Designing an antibody against a Bacteroidales glutaredoxin-like protein

A lysine on one strand of the target offers an antibody both a positive charge to pair with and a long hydrocarbon stem to lean against. The target is a TM0996/MTH895 family glutaredoxin-like protein from Bacteroidales, possibly a single domain of it, and the binder is an antibody Fv.

Target sequence: MEIKVLGAGCAKCKTTYDLIQKVIDEHHLDVTLTKVEDIMEMLQYNIMATPAIVIDGVVRLKGYVPSTAEIEKLLGL

Starting antibody: VH: EVQLVQSGAEVKKPGSSVKVSCKASGYTFTSYDIHWVRQAPGQGLEWIGEIYHTPIPDKYNQKFKDRATLTVDKSTSTAYMELSSLRSEDTAVYYCARPLNPDNERLLGVWGQGTLVTVSS VL: DIQMTQSPSSVSASVGDRVTITCKASQSIDDEVAWYQQKPGKSPKLLIYKASNLQSGVPSRFSDSGSGTDFTLTISSLQPEDFATYFCQQDFGRHPTFGGGTKVEIK

Modelled complex:
Amino acid sequence: MEIKVLGAGCAKCKTTYDLIQKVIDEHHLDVTLTKVEDIMEMLQYNIMATPAIVIDGVVRLKGYVPSTAEIEKLLGL
Amino acid sequence: EVQLVQSGAEVKKPGSSVKVSCKASGYTFTSYDIHWVRQAPGQGLEWIGEIYHTPIPDKYNQKFKDRATLTVDKSTSTAYMELSSLRSEDTAVYYCARPLNPDNERLLGVWGQGTLVTVSS
Amino acid sequence: DIQMTQSPSSVSASVGDRVTITCKASQSIDDEVAWYQQKPGKSPKLLIYKASNLQSGVPSRFSDSGSGTDFTLTISSLQPEDFATYFCQQDFGRHPTFGGGTKVEIK
Repeated sequence: MEIKVLGAGCAKCKTTYDLIQKVIDEHHLDVTLTKVEDIMEMLQYNIMATPAIVIDGVVRLKGYVPSTAEIEKLLGL
Repeated sequence: EVQLVQSGAEVKKPGSSVKVSCKASGYTFTSYDIHWVRQAPGQGLEWIGEIYHTPIPDKYNQKFKDRATLTVDKSTSTAYMELSSLRSEDTAVYYCARPLNPDNERLLGVWGQGTLVTVSS
Repeated sequence: DIQMTQSPSSVSASVGDRVTITCKASQSIDDEVAWYQQKPGKSPKLLIYKASNLQSGVPSRFSDSGSGTDFTLTISSLQPEDFATYFCQQDFGRHPTFGGGTKVEIK
């Protein structure tokens, strides 16, 4: 499973990344978490609103900080 | 000039459905998602949901997810909100709204004029 | 869902008064708050967001402050056109939620 957090330098983006990393660590998940700040890569998903979460190439949400419960659900927990 | 123009007021009976339209003009319709918000008389604002132009799941307030259906017609630049199983507490002004910027989709900078839906027996 | 508790529900004030409206979030939302003005019979109008980001045409007498859970909107010297209802909104969580509103009335 590969998870990308799209967004450059925004507070909501940092918070989102940190929350996902925390859930990964707490559950000892074998998941690749990547922060995407390249605007050309973000544009290939046709997304301007950040943070955005892409899981295995599929955009799952954009424009808000997910709750811990939402993150757990996205991760199959 | 960026505009959202909504359909006219409606009077409905309990148990029926309503479909409110929101025609967009003055901008690239597919660059901005459309939000729907309602306001009961004398009350605050309540978010119903948003519809994405990108292939991600539409987002609804859980309160409405079983009764609300949000759609778009890209060929006419028109968004629709349908609310079913109407009851008297659904009496409200229904607004469509667009974000101020594409990169902050939750700051609602452009609003339609509102559509009064009255549900009475 | 993130609840926004707005107070007061109404305030009576005179032209020239300083008016302060507060919102409290049910969890930390960093600085992700916006404020709307609504006049009777009109749609809400985005007023200000994230401290000093005034919407075009909004007078400088409007300011906001706060971080975490406690937020304020201040009108430094109330004008006749400022009699309206004001709403806060969080722009942090899964879906936006609004405060209950504060009606600013002429005294």

All structures and binding changes here are computed, and none is measured in the lab. Heavy and light chain residues carry the prefixes H: and L:, while target residues have none. Numbering runs sequentially along each chain.

That lysine is Lys62. In the starting model it forms a salt bridge with H:Asp33 and lies against H:Tyr52, H:Ile56 and H:Glu105. CDR-H3 reaches the target's loops at Met48, Ala49, Gly63 and Tyr64. The light chain meets Tyr64 and Val65, along with the charged helix residues Lys12 and Glu70.

1. How does H:Asp103Glu affect the predicted favourability of binding? Result: It goes up. In CDR-H3, the aspartate only grazes Met48, Ala49 and Thr50, whereas glutamate settles against Met48. The charge is the same, so the extra methylene probably supplies the reach to meet the methionine. This mutant becomes the best design so far.

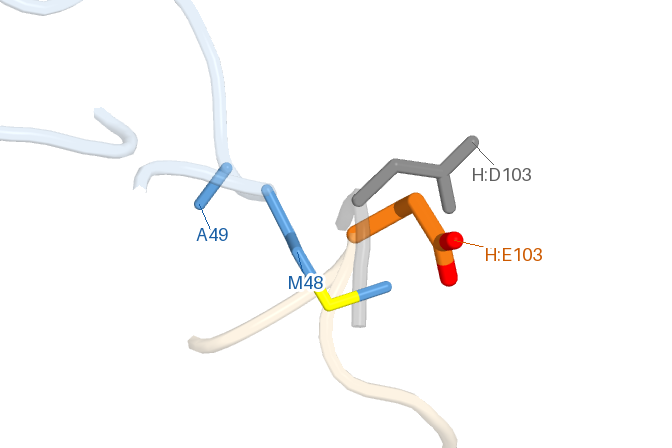
H:Asp103Glu beside Met48 and Ala49, with the old side chain gray, the new one orange and target residues blue. Only one of the repeated predictions is pictured each time, with dashes for its possible hydrogen bonds; some don't hold up in repeat predictions, and the text doesn't count them.

2. What is the modelled binding outcome of H:Asp33Phe? Result: A large reduction. The CDR-H1 aspartate pairs with Lys62, and with phenylalanine in its place the antibody cannot be positioned reliably on the target. A neutral, bulky ring cannot form that salt bridge, which is a likely cause. The aspartate stays.

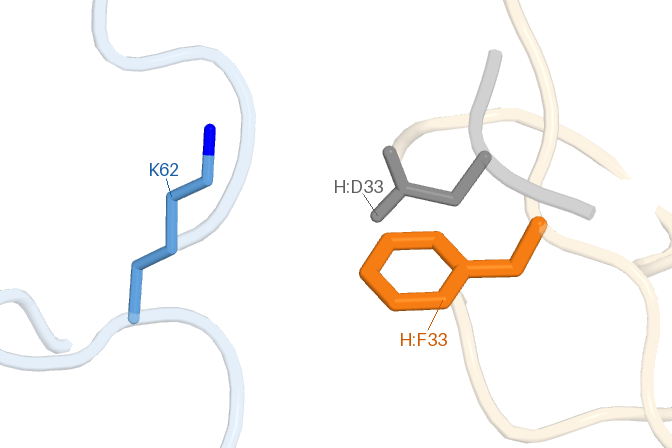
H:Asp33Phe shown with the target's Lys62.

3. Should L:Gln55Ala be considered a predicted downgrade from the best design so far? Result: No, essentially a lateral move. Neither side chain at this CDR-L2 position keeps a lasting contact with the target, so trimming it seems to cost the interface nothing. The mutation is not carried forward.

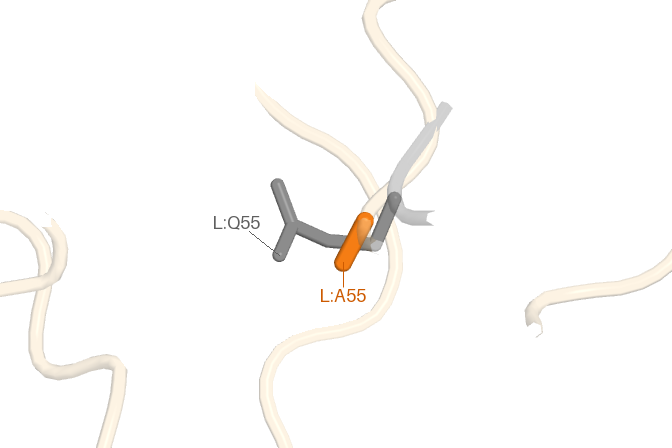
L:Gln55Ala, with no target residue near enough to draw.

4. What do H:Ile56Arg and L:Phe92Ile together do to predicted affinity? Result: They lower it sharply. Beforehand, H:Ile56 in CDR-H2 rests on Val59 and Lys62, while L:Phe92 in CDR-L3 lies against Lys12 and Val65 and shares a backbone hydrogen bond with Val65. The mutant has no trustworthy placement. Arginine may repel Lys62, and isoleucine may be a poor substitute for the ring, but their effects cannot be separated. Both are dropped.

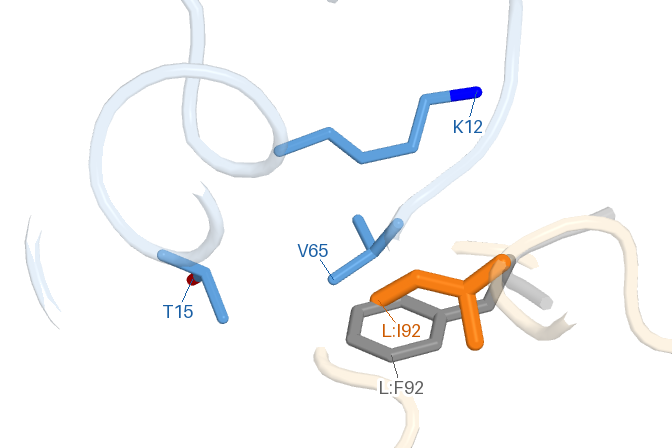
L:Phe92Ile laid onto the earlier design's pose, with Lys12, Thr15 and Val65.

5. How is the computed favourability of binding affected by H:Thr54Tyr? Result: It is about the same. This CDR-H2 threonine merely brushes Asn46 and Lys62. Tyrosine spreads across Asn46, Ile47, Val59 and Lys62 and hydrogen bonds to the backbone of Tyr45, while H:Lys59 gains a hydrogen bond to Tyr64. The added contacts bring no clear benefit, a reminder that a busier interface need not be a better one. Threonine stays.

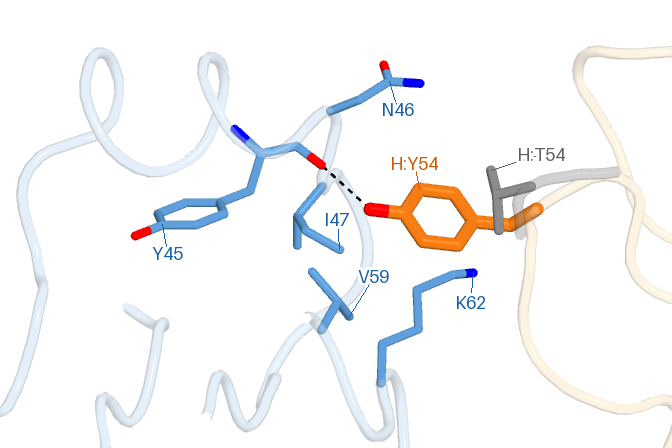
H:Thr54Tyr among Tyr45, Asn46, Ile47, Val59 and Lys62.

6. What is the predicted binding outcome of H:Thr54Leu with L:Glu32Gln? Result: No meaningful shift. Leucine makes fuller contact with Asn46 and Lys62 than threonine does. In CDR-L1, glutamine stays against Lys12 but, being neutral, gives up the glutamate's salt bridge. A gain and a loss may cancel, or both may be minor. Neither mutation is kept.

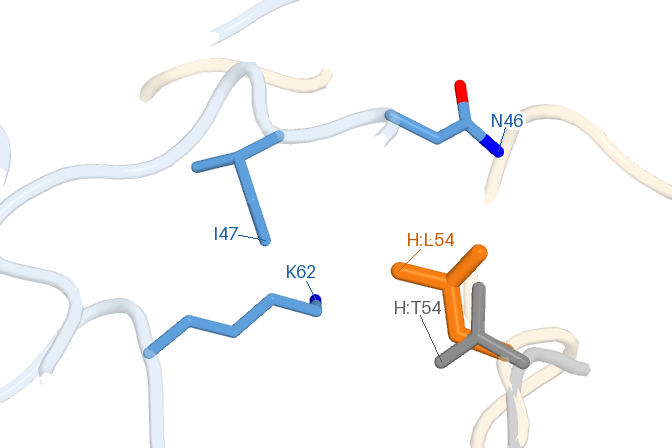
H:Thr54Leu beside Asn46, Ile47 and Lys62.

7. Is the mutant with H:Glu105Pro and L:Arg94Val expected to be a downgrade? Result: No, it is roughly level. Proline in CDR-H3 keeps the contact with Ala49 but loses the glutamate's packing and salt bridge with Lys62. Valine in CDR-L3 stays on Tyr64 and trades the arginine's pairing with Glu70 for contact with Pro66 and Ser67. Meanwhile H:Lys59 picks up a salt bridge to Glu70 and a hydrogen bond to Tyr64, and H:Ile56 reaches Arg60. These replacements may offset the losses. The pair is set aside.

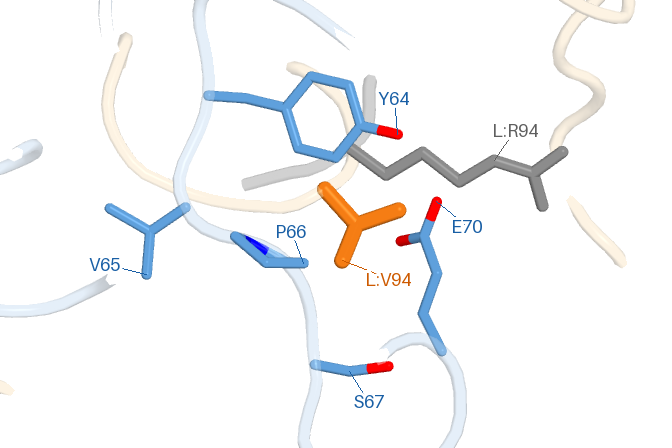
L:Arg94Val with Tyr64, Val65, Pro66, Ser67 and Glu70.

8. What does L:Asp30Ile do to computed affinity for the target? Result: It raises it. The CDR-L1 aspartate hovers at the edge of Ala11, Lys12 and Thr15, whereas isoleucine sits against Ala11. A nonpolar side chain plausibly suits this helix alanine better than a carboxylate, which is costly to take out of water. The mutation joins H:Asp103Glu in the best design so far.

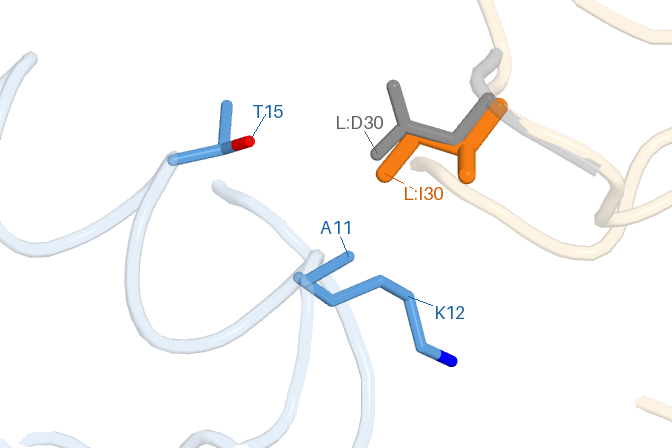
L:Asp30Ile beside Ala11, Lys12 and Thr15.

9. How does the predicted favourability of binding respond to L:Phe92Ser? Result: It falls steeply. Serine hardly reaches Lys12 and Val65, which the ring covers, and the backbone hydrogen bond to Val65 disappears. Packing also lapses between L:Glu32 and Lys12 and between L:Arg94 and Tyr64. L:Ile30 gains Thr15 and Val65, H:Glu103 renews its contact with Met48, and L:Lys50 no longer sits near the like charge of Lys12, but these do not make up the difference. The ring probably helps seat the loop so that the backbones can pair. Serine is rejected.

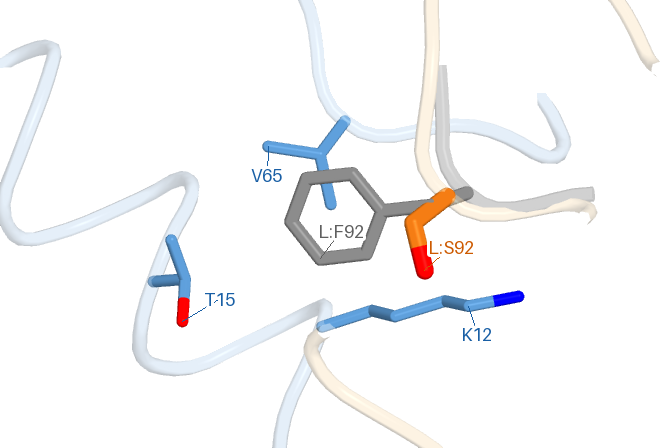
L:Phe92Ser with Lys12, Thr15 and Val65.

10. What binding outcome is computed for L:Phe92Trp with L:Gly93Ser? Result: An improvement. Tryptophan preserves the packing on Lys12 and Val65 and the backbone hydrogen bond, and extends to Thr15. Serine, like glycine, only skims Tyr64 and Val65. Elsewhere H:Glu103 settles on Met48 and L:Arg94 on Glu70, and L:Lys50 is no longer close to Lys12. The larger ring may fit well, or serine may stiffen the loop, but neither can be credited alone. Both enter the best design so far.

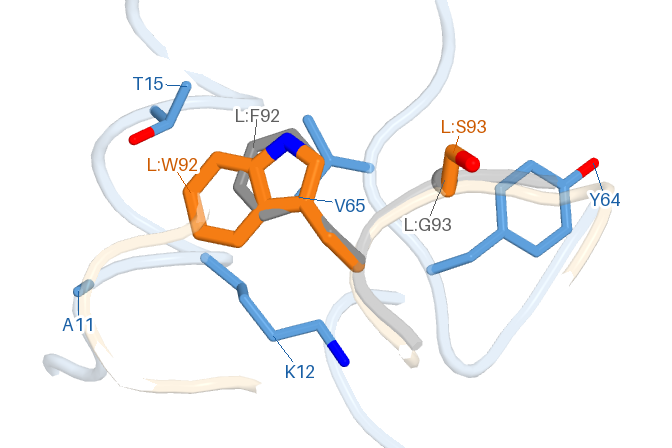
L:Phe92Trp and L:Gly93Ser with Ala11, Lys12, Thr15, Tyr64 and Val65.

11. Should H:Asp33Phe with L:Arg94Leu count as a predicted downgrade? Result: Yes, a large one. Phenylalanine lies against Lys62 and leucine against Tyr64, but the salt bridges these positions made to Lys62 and Glu70 are gone. A new hydrogen bond from H:Arg106 to the Lys62 backbone does not compensate. Mutant 2 suggests that losing the aspartate could be enough to explain this. Neither mutation is kept.

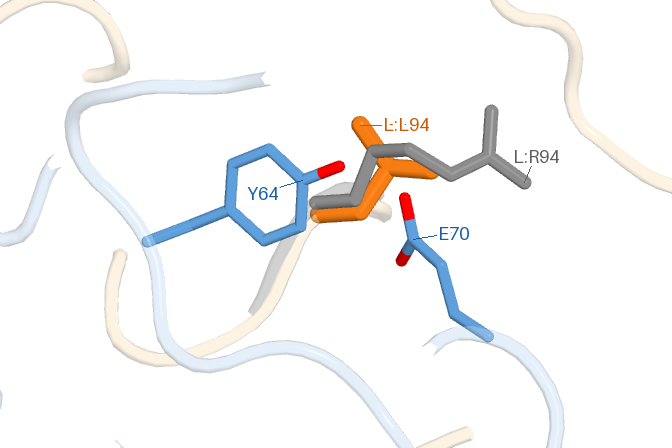
L:Arg94Leu beside Tyr64 and Glu70.

12. What does H:Asp33Phe alone do to the expected affinity of the best design so far? Result: It lowers it greatly. The ring scarcely meets Lys62, and the damage spreads beyond the salt bridge: H:Tyr52 leaves Lys62, and H:Ile56 leaves both Val59 and Lys62. New salt bridges from H:Asp58 to Lys73 and from L:Asp91 to Lys12 do not rescue it. The aspartate, which is retained, appears to help hold neighbouring CDR-H2 against the strand.

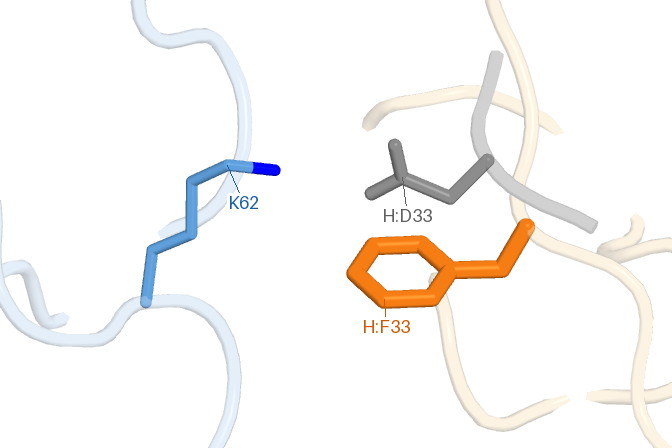
H:Asp33Phe next to Lys62.

13. How is the modelled favourability of binding affected by L:Arg94Trp? Result: It goes down. Tryptophan keeps the contact with Tyr64 but loses the arginine's packing and salt bridge with Glu70, while H:Lys59 gains a hydrogen bond to Tyr64. Valine also gives up Glu70 in mutant 7, which holds level, so the bulk or rigidity of tryptophan may be the trouble. Arginine stays.

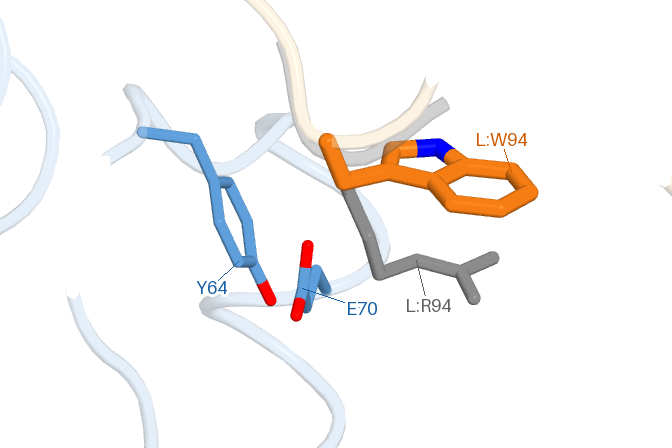
L:Arg94Trp beside Tyr64 and Glu70.

14. What is the predicted binding outcome of L:Arg94Leu by itself? Result: No meaningful shift. Leucine holds on to Tyr64 and lets go of Glu70, and H:Glu105 loses its contacts with Ala49 and Lys62, salt bridge included. Those charge pairs therefore look dispensable, which points to H:Asp33Phe as the main problem in mutant 11. Leucine is not adopted.

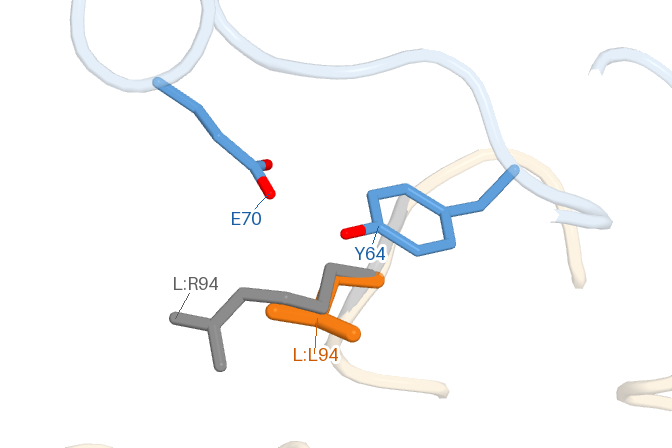
L:Arg94Leu with the target's Tyr64 and Glu70.

15. Is L:Asp91Trp computed to be a downgrade from the best design so far? Result: Yes, a severe one. This CDR-L3 position keeps its backbone hydrogen bond to Lys12, and the only contact lost is the packing of L:Arg94 on Glu70. That hardly explains so large a drop. Tryptophan may crowd the loop, or the negative charge may matter, since the aspartate forms a salt bridge with Lys12 in the starting model. The mutation is discarded.

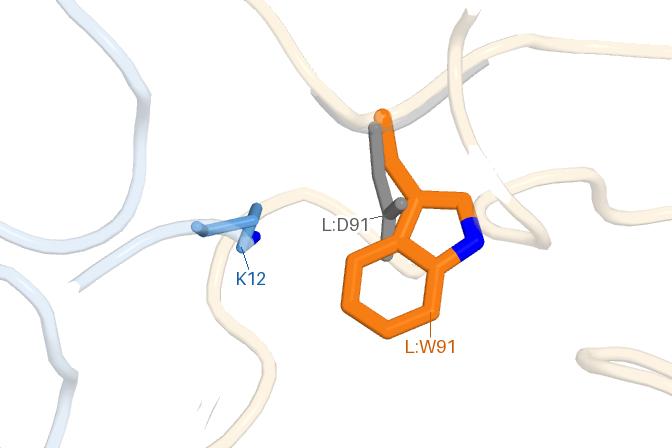
L:Asp91Trp next to Lys12.

16. What does L:Trp92Tyr do to predicted affinity? Result: It leaves it about unchanged. Tyrosine retains the packing and backbone hydrogen bond with Val65 but no longer covers Lys12 or Thr15. Around Lys12, L:Ile30 gains contact, L:Asp91 loses its hydrogen bond, and the positive L:Lys50 draws near. An aromatic ring seated on Val65 seems to matter more than the extra reach. Tryptophan remains.

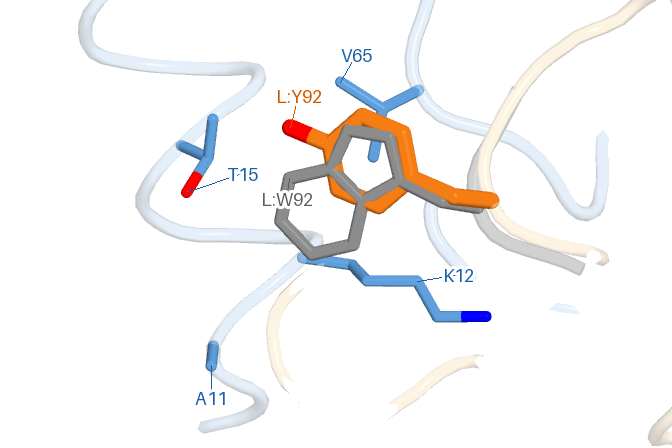
L:Trp92Tyr with Ala11, Lys12, Thr15 and Val65.

17. How do H:Thr54Asn and L:His95Pro affect the computed favourability of binding? Result: It drops a long way. Neither original residue holds a consistent target contact in this design. Asparagine adds a hydrogen bond to Lys62, and proline stays off the target. H:Arg106 bonds to the Gly63 backbone, L:Asp91 forms a salt bridge with Lys12 and L:Trp92 reaches Ala11, while L:Arg94 loses its packing on Glu70. These contacts do not account for the fall. Proline might distort CDR-L3, but it is not tested alone. Both mutations are dropped.

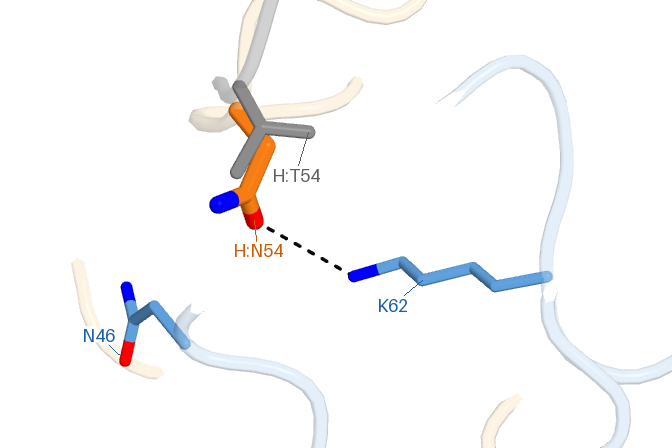
H:Thr54Asn beside Asn46 and Lys62.

18. What binding outcome is expected from H:Asp33Phe with H:Pro57Asp? Result: A reduction. Neither new side chain engages the target steadily, so the salt bridge from H:Asp33 to Lys62 goes, as does the CDR-H2 proline's faint touch on Arg60. As in mutant 12, H:Tyr52 and H:Ile56 come off the strand, while H:Asp58 pairs with Lys73 and L:Asp91 with Lys12. The drop is milder than with H:Asp33Phe alone, though the contacts do not show why. Neither mutation is carried forward.

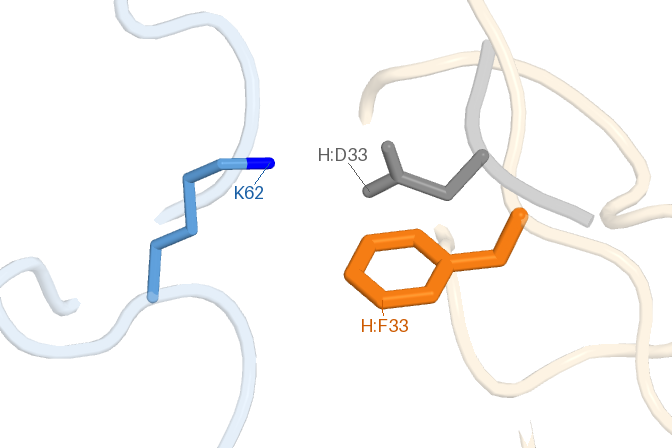
H:Asp33Phe shown with Lys62.

The best design overall is mutant 10, which carries H:Asp103Glu, L:Asp30Ile, L:Phe92Trp and L:Gly93Ser. It is predicted to bind far better than the starting antibody, with moderate confidence in the modelled interface.

Final antibody: VH: EVQLVQSGAEVKKPGSSVKVSCKASGYTFTSYDIHWVRQAPGQGLEWIGEIYHTPIPDKYNQKFKDRATLTVDKSTSTAYMELSSLRSEDTAVYYCARPLNPENERLLGVWGQGTLVTVSS VL: DIQMTQSPSSVSASVGDRVTITCKASQSIIDEVAWYQQKPGKSPKLLIYKASNLQSGVPSRFSDSGSGTDFTLTISSLQPEDFATYFCQQDWSRHPTFGGGTKVEIK

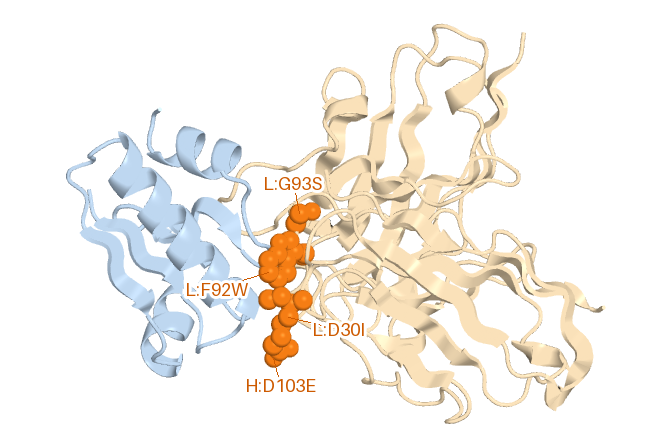
The whole final complex, with the target pale blue, the antibody pale orange and the side chains that differ from the start as orange spheres.

What, then, does this target want from a binder? At Lys62, the predictions favour a small acidic partner, H:Asp33, with H:Tyr52 and H:Ile56 lying along the strand. At Val65, they favour an aromatic residue at L:92 and a hydrogen bond between the backbones. Tryptophan alongside L:Ser93 serves well, and tyrosine does about equally. Near Lys12, they favour keeping L:Asp91. Around these anchors, gains come from turning a glancing touch into a fit, with nonpolar L:Ile30 on Ala11 and the longer H:Glu103 on Met48.

The predictions leave more freedom at L:94, where arginine or leucine can rest on Tyr64 and the salt bridge to Glu70 appears optional, and they show no clear reward for extra contacts at H:54. They argue against phenylalanine at H:33, serine at L:92, and tryptophan at L:91 or L:94. They also disfavour H:Ile56Arg with L:Phe92Ile, and H:Thr54Asn with L:His95Pro, although the blame within each pair is unresolved.